Mutating a minibinder against a Sphingomonas Rhs protein

The binder covered a patch of the type IV secretion protein Rhs, from an unclassified Sphingomonas, where a helix bearing hydrophobic and basic side chains lies beside loops rich in aromatic residues. All structures and outcomes here were computed, and none has been checked by experiment.

Target sequence: MTDDKNTRLLTIGELREAQWVYGPNIDFKSVIVHRGRYAFWQPATTAMAPDGEVYFPETIYLGDFSITPSAMSLLIHELAHVWQIQSGVWLKMTRLFEGGVYDYGELSLERKLQSYTVEQQASIIADWYLTRHRLKTQHGTASPETYETVVRRALPVKR

Starting binder, a minibinder of 64 residues: QLNIDIYGERFEKESDYREFMAIMEPKIYEVLAEGERNGEDPDDVVDRLMEIKYQMAKEFLAAR

Here is the predicted structure of the unmutated complex.
């Protein structure tokens, strides 16, 4: 229990950006960011959030992902898995069957976010974040209005 | 850049993945049933399955 040099909470900047995206739909106090792998078989260039905490191998770890929107979109992606777990999804089991399907094509107003795969859901939320910063999406396309409608139905914020 | 987690599996064709999963799904159920019989924590069994899937996918793709 001496690895607190390799774990941290969200930074103030990270929390600000994550709060804007997820609002009350994540309990951020439980989120731990790890500098390191979840398990020895985790690829050195791949982030994971299999248990509700986020694991960035050294090669992709940043002390503050909020330094750019592109870096922050990687953390936003992983926080989607935190949201899924906190919402009661057995993420590891679901991922065993779905596989790594990230690309969602043209986002449809007629589909609920949760009808996409767990990785597509994370891709959609992260791409929405990128469009808000006028950046190119990574896994599909939609108007900013379509992203906001689909994502906010799943991640409502109250006034 | 891909946020593919533990597996690193790269299936170029959906049909290859469907074919692989036809082999993998019975294995998933077999290992889950074995874990239940042995009183293992289900989350530990799923972690083991994640590694098994990685190994089987590598072999499947190497044979294509």
């Amino acid at each position: 229990m001496t690895d607190d040099k390799n774990t941290r909470l969200l930074t103030i900047g990270e929390l600000r950006e994550a709060q804007w995206v997820y609002g009350p739909n994540i309990d951020f106090k439980s989120v731990i960011v790890h500098r390191g792998r979840y398990a020895f078989w985790q690829p050195a260039t791949t982030a994971m959030a299999p248990d509700g905490e986020v694991y960035f191998p050294e090669t992709i770890y940043l002390g503050d992902f909020s330094i750019t929107p592109s870096a922050m979109s990687l953390l936003i992606h992983e926080l989607a898995h935190v949201w899924q777990i906190q919402s009661g999804v057995w993420l590891k089991m679901t991922r065993l069957f779905e596989g790594g399907v990230y690309d969602y094509g043209e986002l449809s107003l007629e589909r609920k976010l949760q009808s996409y795969t767990v990785e597509q859901q994370a891709s959609i939320i992260a791409d929405w974040y990128l469009t808000r910063h006028r950046l190119k999406t990574q896994h599909g396309t939609a108007s900013p209005e379509t992203y906001e409608t689909v994502v906010r139905r799943a991640l409502p914020v109250k006034r | 850049q891909l946020n593919i987690d533990i597996y690193g599996e790269r299936f170029e064709k959906e049909s290859d993945y469907r074919e692989f999963m036809a082999i993998m799904e019975p294995k998933i159920y077999e290992v889950l049933a074995e874990g239940e019989r042995n009183g293992e924590d289900p989350d530990d069994v799923v972690d083991r399955l994640m590694e098994i899937k990685y190994q089987m996918a590598k072999e499947f793709l190497a044979a294509r």

In the starting model, the binder's first helix lay against the target's M93 and its stretch from L96 to G99. The second helix met the target's Y38, F40, W41, W90, K92, M93 and L96. Each step made one mutation in the best design so far and was compared with that design.

The first step, N3S, shortened a binder loop residue that only brushed the target's Y102. Under this mutation, the predicted affinity stayed about level. The serine grazed the target from G100 to D103, and the binder's L2 settled against the target's V101, but these peripheral contacts apparently added little. The starting design was retained.

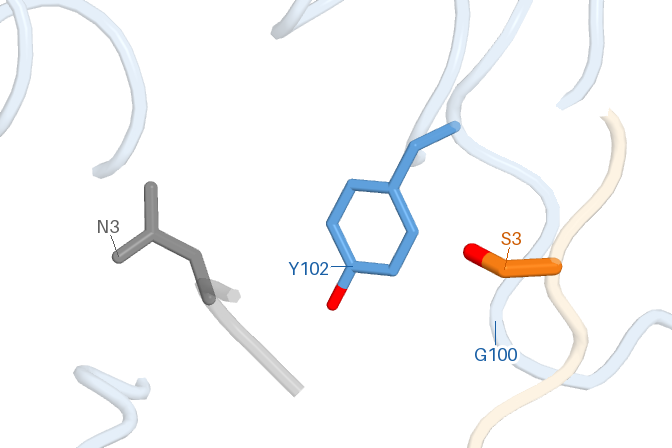
N3S near the target's G100 and Y102, with the old binder laid onto the new pose; in the close-ups the old side chain is gray, the new one orange and the target's residues blue. These views use one predicted model apiece and draw its polar contacts as dashes; a bond that most other predictions lack is treated as absent in the text.

D43Y replaced an aspartate in the binder's second helix that hydrogen-bonded to the target's W90 and lay against K92 in a salt bridge. The binder bearing it was predicted to engage the target less tightly than the best design so far. The tyrosine rested on W90 but made neither polar interaction. The binder's P42 also left W90, and its D47 lost a hydrogen bond to the target's Y38. Aromatic packing was probably a poor exchange for an acid beside the lysine.

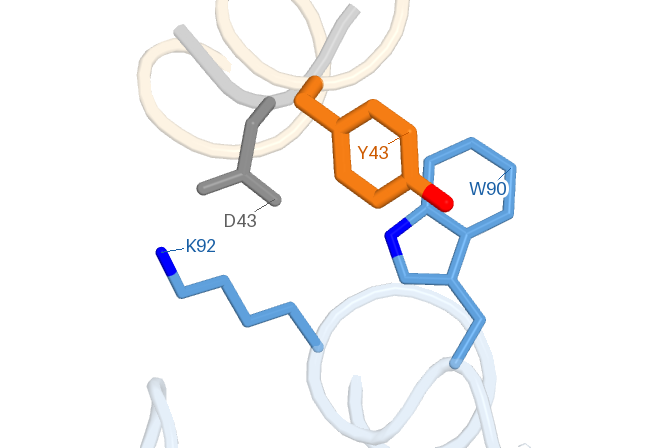
D43Y with the target's W90 and K92.

D5A trimmed an aspartate in the binder's first strand that had only glancing contact with the target's T46, R95 and Y102. The prediction: essentially no change in binding. The alanine's backbone hydrogen-bonded to that of the target's G100, a bond that needs no particular side chain. The aspartate seemed to contribute little at this stage.

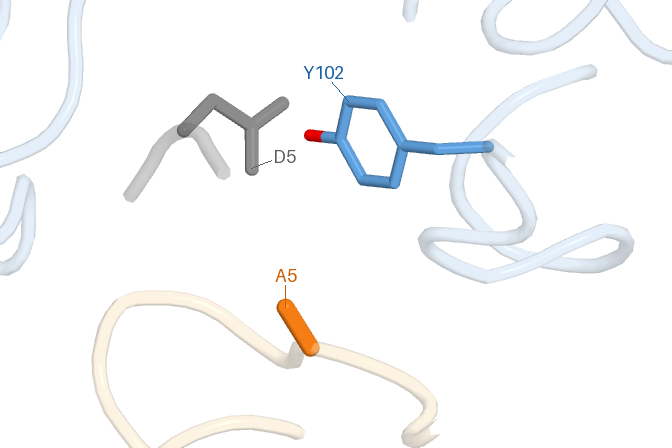
D5A near the target's Y102, with the old binder laid onto the new pose.

I28V removed a methyl group from a residue of the first helix that sat against the target's L96 and F97. Modelled in complex with the target, this variant seemed a weaker binder. Valine still reached both residues, so the identity of its partners did not explain the loss. The shorter side chain may have filled the space between them less completely.

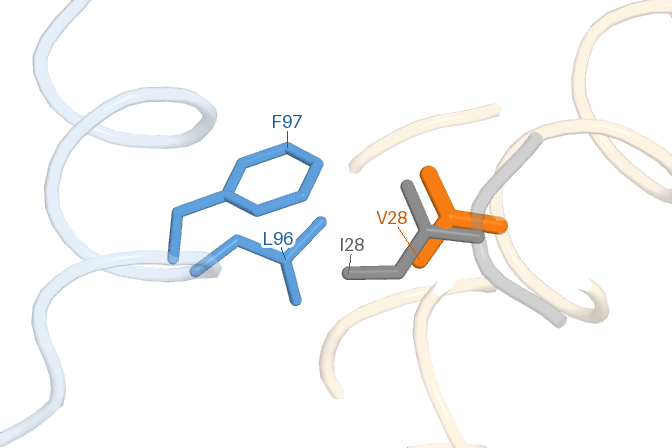
I28V against the target's L96 and F97.

D5L returned to the strand aspartate that skimmed the target's T46, R95 and Y102. Taken alone, this variant was expected to bind about as tightly as the best design so far. The leucine merely brushed Y102. With alanine, this suggested that neither charge nor size mattered much here in the starting binder.

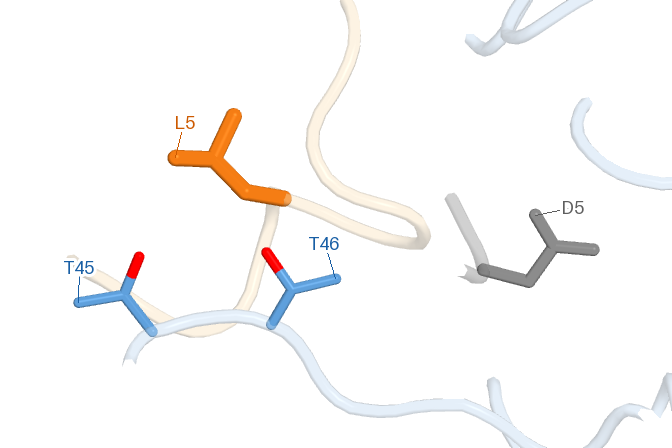
D5L near the target's T45 and T46, with the old binder laid onto the new pose.

I6K put a positive charge on the next strand position, where isoleucine had no lasting contact with the target. Under I6K, the computed affinity hardly moved. Yet the lysine lay against the target's T46 and M48, formed salt bridges with E78 and E119, and hydrogen-bonded to H81. The cost of stripping water from these charged groups may have cancelled the gain, and the mutation was not kept.

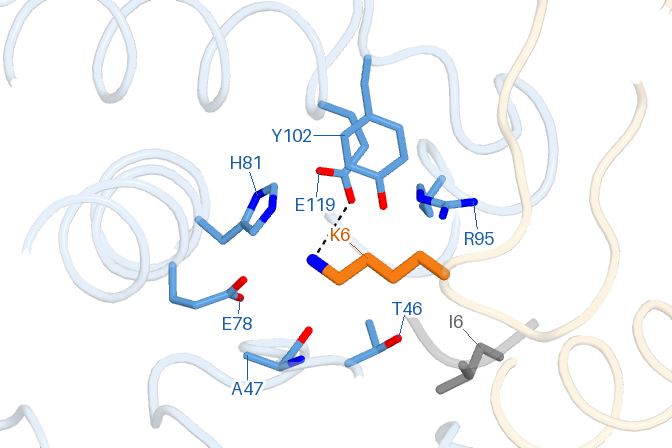
I6K among the target's T46, A47, E78, H81, R95, Y102 and E119, with the old binder laid onto the new pose.

E9Q neutralized a glutamate in the binder's second strand that made no consistent target contact. The resulting binder was modelled to hold the target about as tightly as the best design so far. The glutamine also stayed clear of the target, which probably explained the indifference. The binder's Y17 stopped resting on the target's G99, at no evident cost.

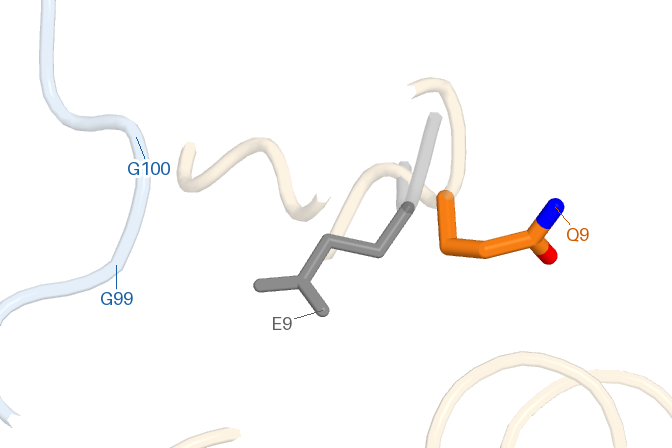
E9Q with the target's G99 and G100.

E51K reversed the charge of a residue in the second helix that lay on the target's F40 and W41. The computed verdict: a worse binder. The lysine lay on the same rings, but the pose shifted and the binder's K53 gained a hydrogen bond to the backbone of the target's R95. Since the packing survived, charge was the likelier cause, as an extra cation may sit poorly on a helix facing the target's K92.

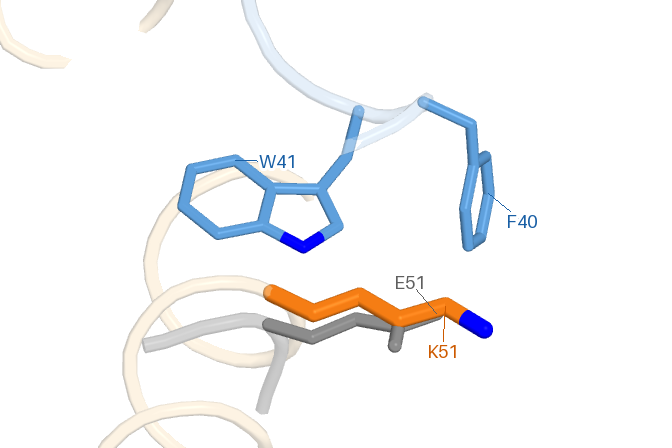
E51K beside the target's F40 and W41.

V46F enlarged a valine of the second helix that nestled among the target's W90, K92 and M93. In complex with the target, the variant was predicted to be a far weaker binder. No reliable pose emerged, so no new contacts could be assigned. The likely reason was that a phenyl ring could not fit a recess that suited valine.

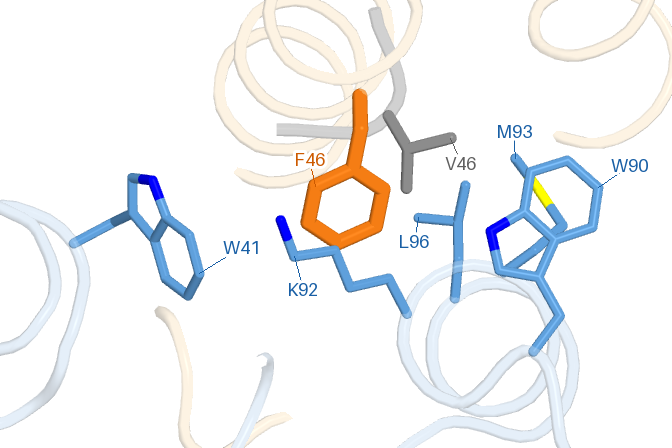
V46F with the target's W41, W90, K92, M93 and L96.

L49Y placed an aromatic ring one helical turn further on, where leucine touched the target's L96. On its own, this variant was expected to bind far less tightly than the best design so far. The tyrosine still met L96, but the binder moved, and its Y17 lost its hold on the target's E98 and G99. New contacts from the binder's L32 to the target's F97, and from its Y54 to the target's F40, did not compensate. The larger, rigid side chain probably disturbed the seating of the helices.

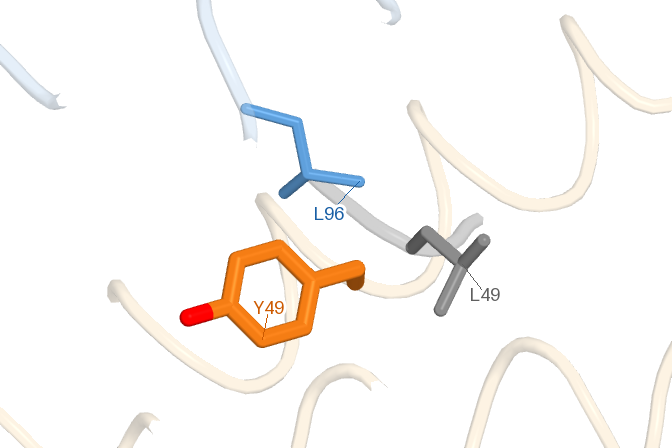
L49Y against the target's L96.

E25P introduced proline into the first helix, at a glutamate that leaned on the target's F97. Under this mutation, the predicted affinity fell. The proline scarcely reached F97. The binder's Y17 gave up the target's E98 and G99 for a hydrogen bond to the backbone of G100, while the binder's M21 moved onto G99. Less cover for the phenylalanine and strain in the helix could both have contributed, especially as the binder already had P26 next door.

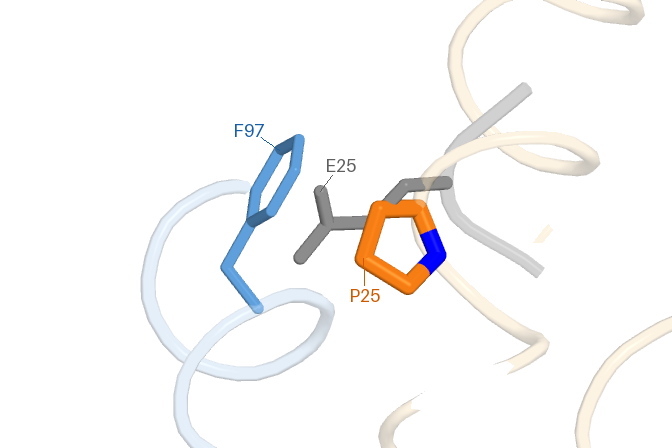
E25P beside the target's F97.

L32D put an acid in place of a leucine in the first helix that packed against the target's M93. The binder bearing it was predicted to engage the target far less tightly than the best design so far. The aspartate kept no stable contact. A short, charged side chain is a poor partner for methionine, and it probably left that hydrophobic surface uncovered.

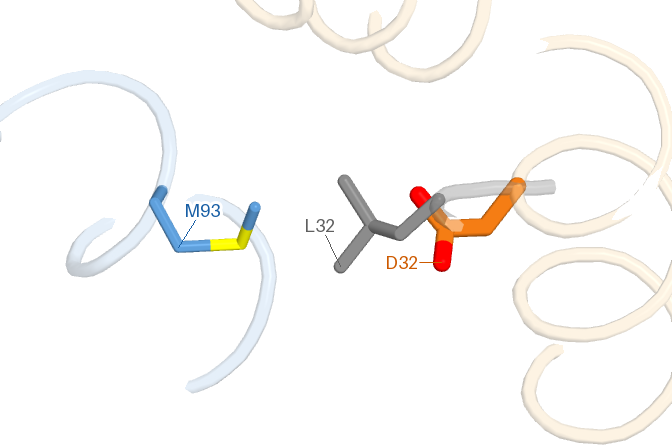
L32D near the target's M93.

E9L tried a hydrophobic residue at the strand glutamate that stood apart from the target. The modelled result: binding much as before. Leucine found no partner either, although the binder's Y7 came to rest on the target's P43. As with glutamine, the position seemed too uninvolved for its chemistry to matter.

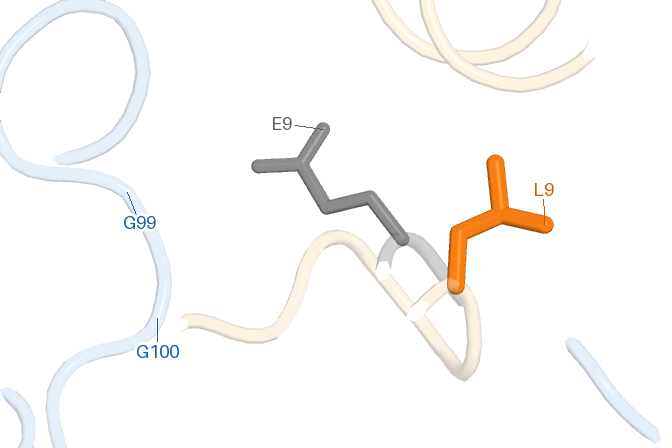
E9L with the target's G99 and G100.

G8R gave a long, basic side chain to a binder loop glycine that just grazed the target's P43. Modelled with the target, this variant appeared to be a weaker binder. The arginine hydrogen-bonded to the backbone of the target's E98 and lay over G100 and V101, and the binder's I6 reached the target's P43. However, the binder's Y17 lost its packing on the target's E98 and G99. The arginine may have competed for that surface, or the loop may have needed glycine's flexibility.

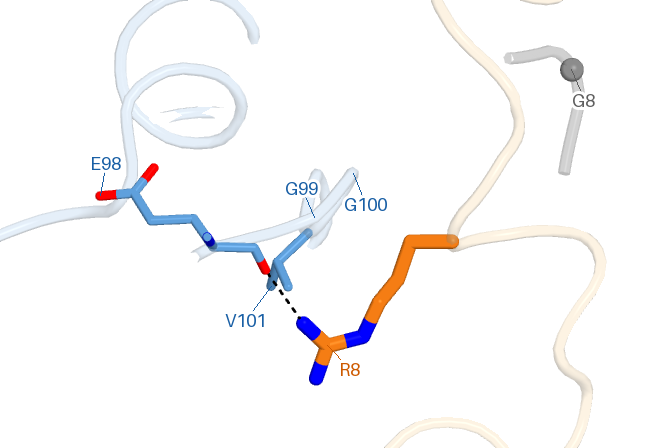
G8R beside the target's E98, G99, G100 and V101, with the old binder laid onto the new pose.

Y17H changed the tyrosine in the first helix that rested on the target's E98 and G99 and hydrogen-bonded to the G99 backbone. Taken alone, the variant was expected to bind less tightly than the best design so far. Histidine touched E98 and bonded to its backbone instead. The pose shifted, with the binder's P42 leaving the target's W90 and its K53 bonding to the backbone of the target's R95. The smaller ring may have propped up this end of the binder less well.

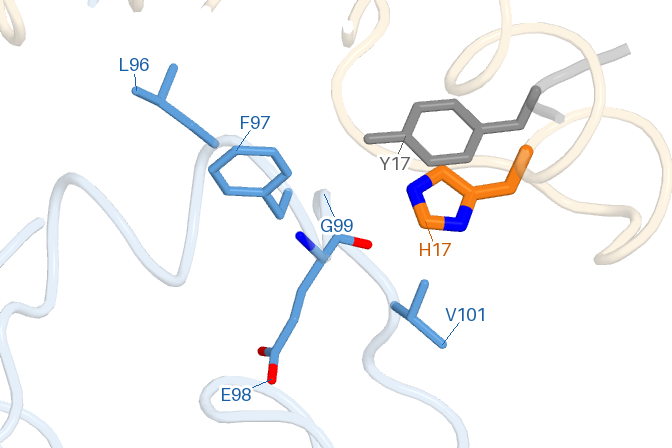
Y17H with the target's L96, F97, E98, G99 and V101.

L32Y revisited the leucine that lay on the target's M93. Under L32Y, the computed affinity remained about the same. The tyrosine kept M93 and also reached the target's W90, while the binder's Y17 lost its packing on the target's E98. Set beside the aspartate, this suggested that position 32 needed a nonpolar surface and had room for a ring. The starting design remained the best design so far.

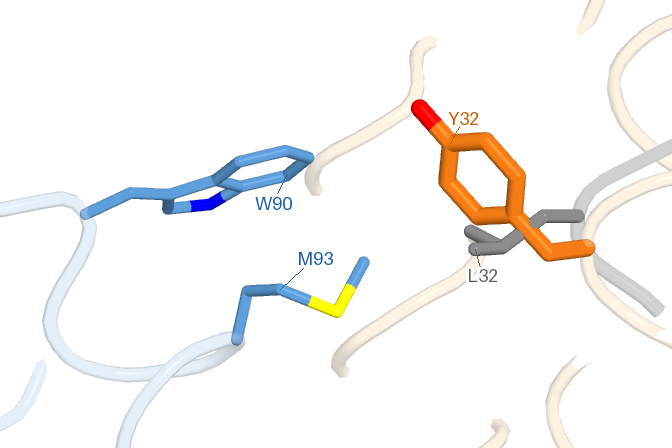
L32Y against the target's W90 and M93.

K53E reversed the charge of a lysine in the second helix that lay on the target's L96 and hydrogen-bonded to its backbone. The binder bearing K53E was predicted to engage the target more tightly than the best design so far, and it was carried forward. The glutamate kept the packing without the hydrogen bond. The binder's Y17 traded its packing on the target's E98 and G99 for a bond to the E98 backbone. These contacts did not obviously explain the gain, but an acid plausibly suited the neighborhood of the target's R95 better than a lysine did.

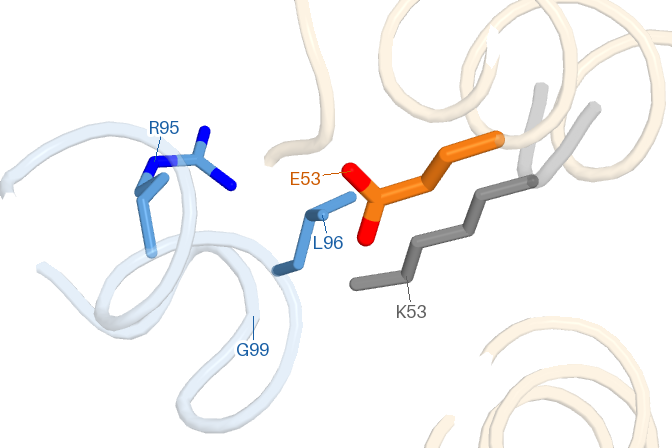
K53E near the target's R95, L96 and G99.

E12N, made on the K53E design, replaced a binder loop glutamate that had no persistent contact with the target. The prediction: a better binder, which became the best design so far. The asparagine made no steady contact either, so direct interactions could not account for the result. It may have favored a loop shape that presented the nearby strands better.

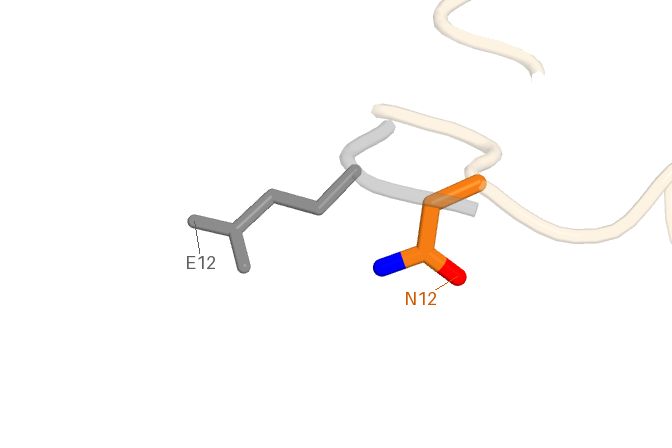
E12N, with no target residue close enough to be drawn.

D43E, made on the design carrying K53E and E12N, lengthened the acid that formed a salt bridge with the target's K92. Modelled in complex, the variant seemed no different as a binder and was not kept. The glutamate preserved the salt bridge and added a hydrogen bond to the target's W90. Together with the earlier tyrosine, this suggested that the negative charge mattered more than the length of the side chain.

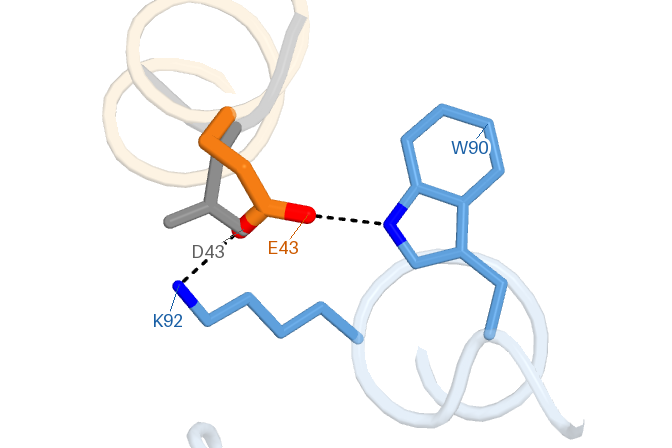
D43E with the target's W90 and K92.

The best design overall carried K53E and E12N, and its predicted binding was far better than that of the start.

Final sequence: QLNIDIYGERFNKESDYREFMAIMEPKIYEVLAEGERNGEDPDDVVDRLMEIEYQMAKEFLAAR

Its interface was modelled with confidence and kept most of the original helical contacts. The binder's Y17 and M21 no longer featured, while its Y54 met the target's W41. The binder's N-terminal segment had also joined in: I4 lay on the target's G99 and V101, Y7 on W41 and M48, and D5 engaged R95 and G100, forming a salt bridge with the arginine. The earlier tolerance at position 5 might therefore not hold in this design.

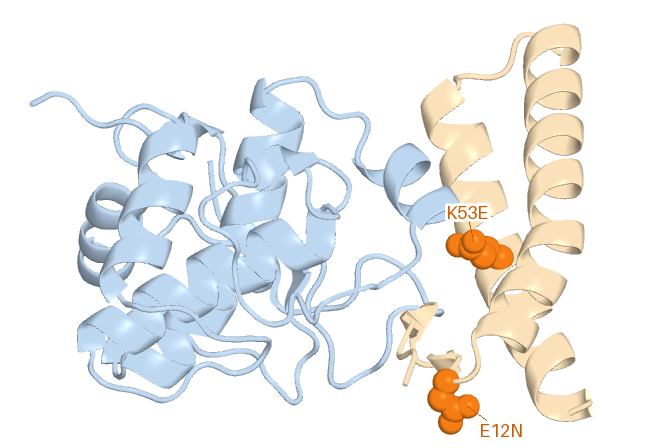
The whole final complex, with the target pale blue, the binder pale orange and the side chains that differ from the start as orange spheres.

Overall, the predictions favored a close hydrophobic fit around the target's W90, M93, L96 and F97. On the binder, that meant a small valine at 46, leucine at 49, isoleucine rather than valine at 28, and leucine or tyrosine at 32, with E25 and Y29 helping to cover the target's F97. They also favored acids around this basic site: aspartate or glutamate at 43 and the unvaried D47 facing the target's K92, glutamate at 51 beside the unvaried M50 on the target's W41, and glutamate at 53 on the target's L96. Away from the contact surface, asparagine was preferred to glutamate at 12.

The changes they disfavored were aromatic rings at 43, 46 or 49, aspartate at 32, proline at 25, lysine at 51 or 53, and, in the starting binder, arginine at 8 or histidine at 17. New contacts from positions 3, 5 and 6 brought no predicted gain when tried, so preserving the fit of the helices and matching the target's charge appeared to count for more than adding contacts at the edge.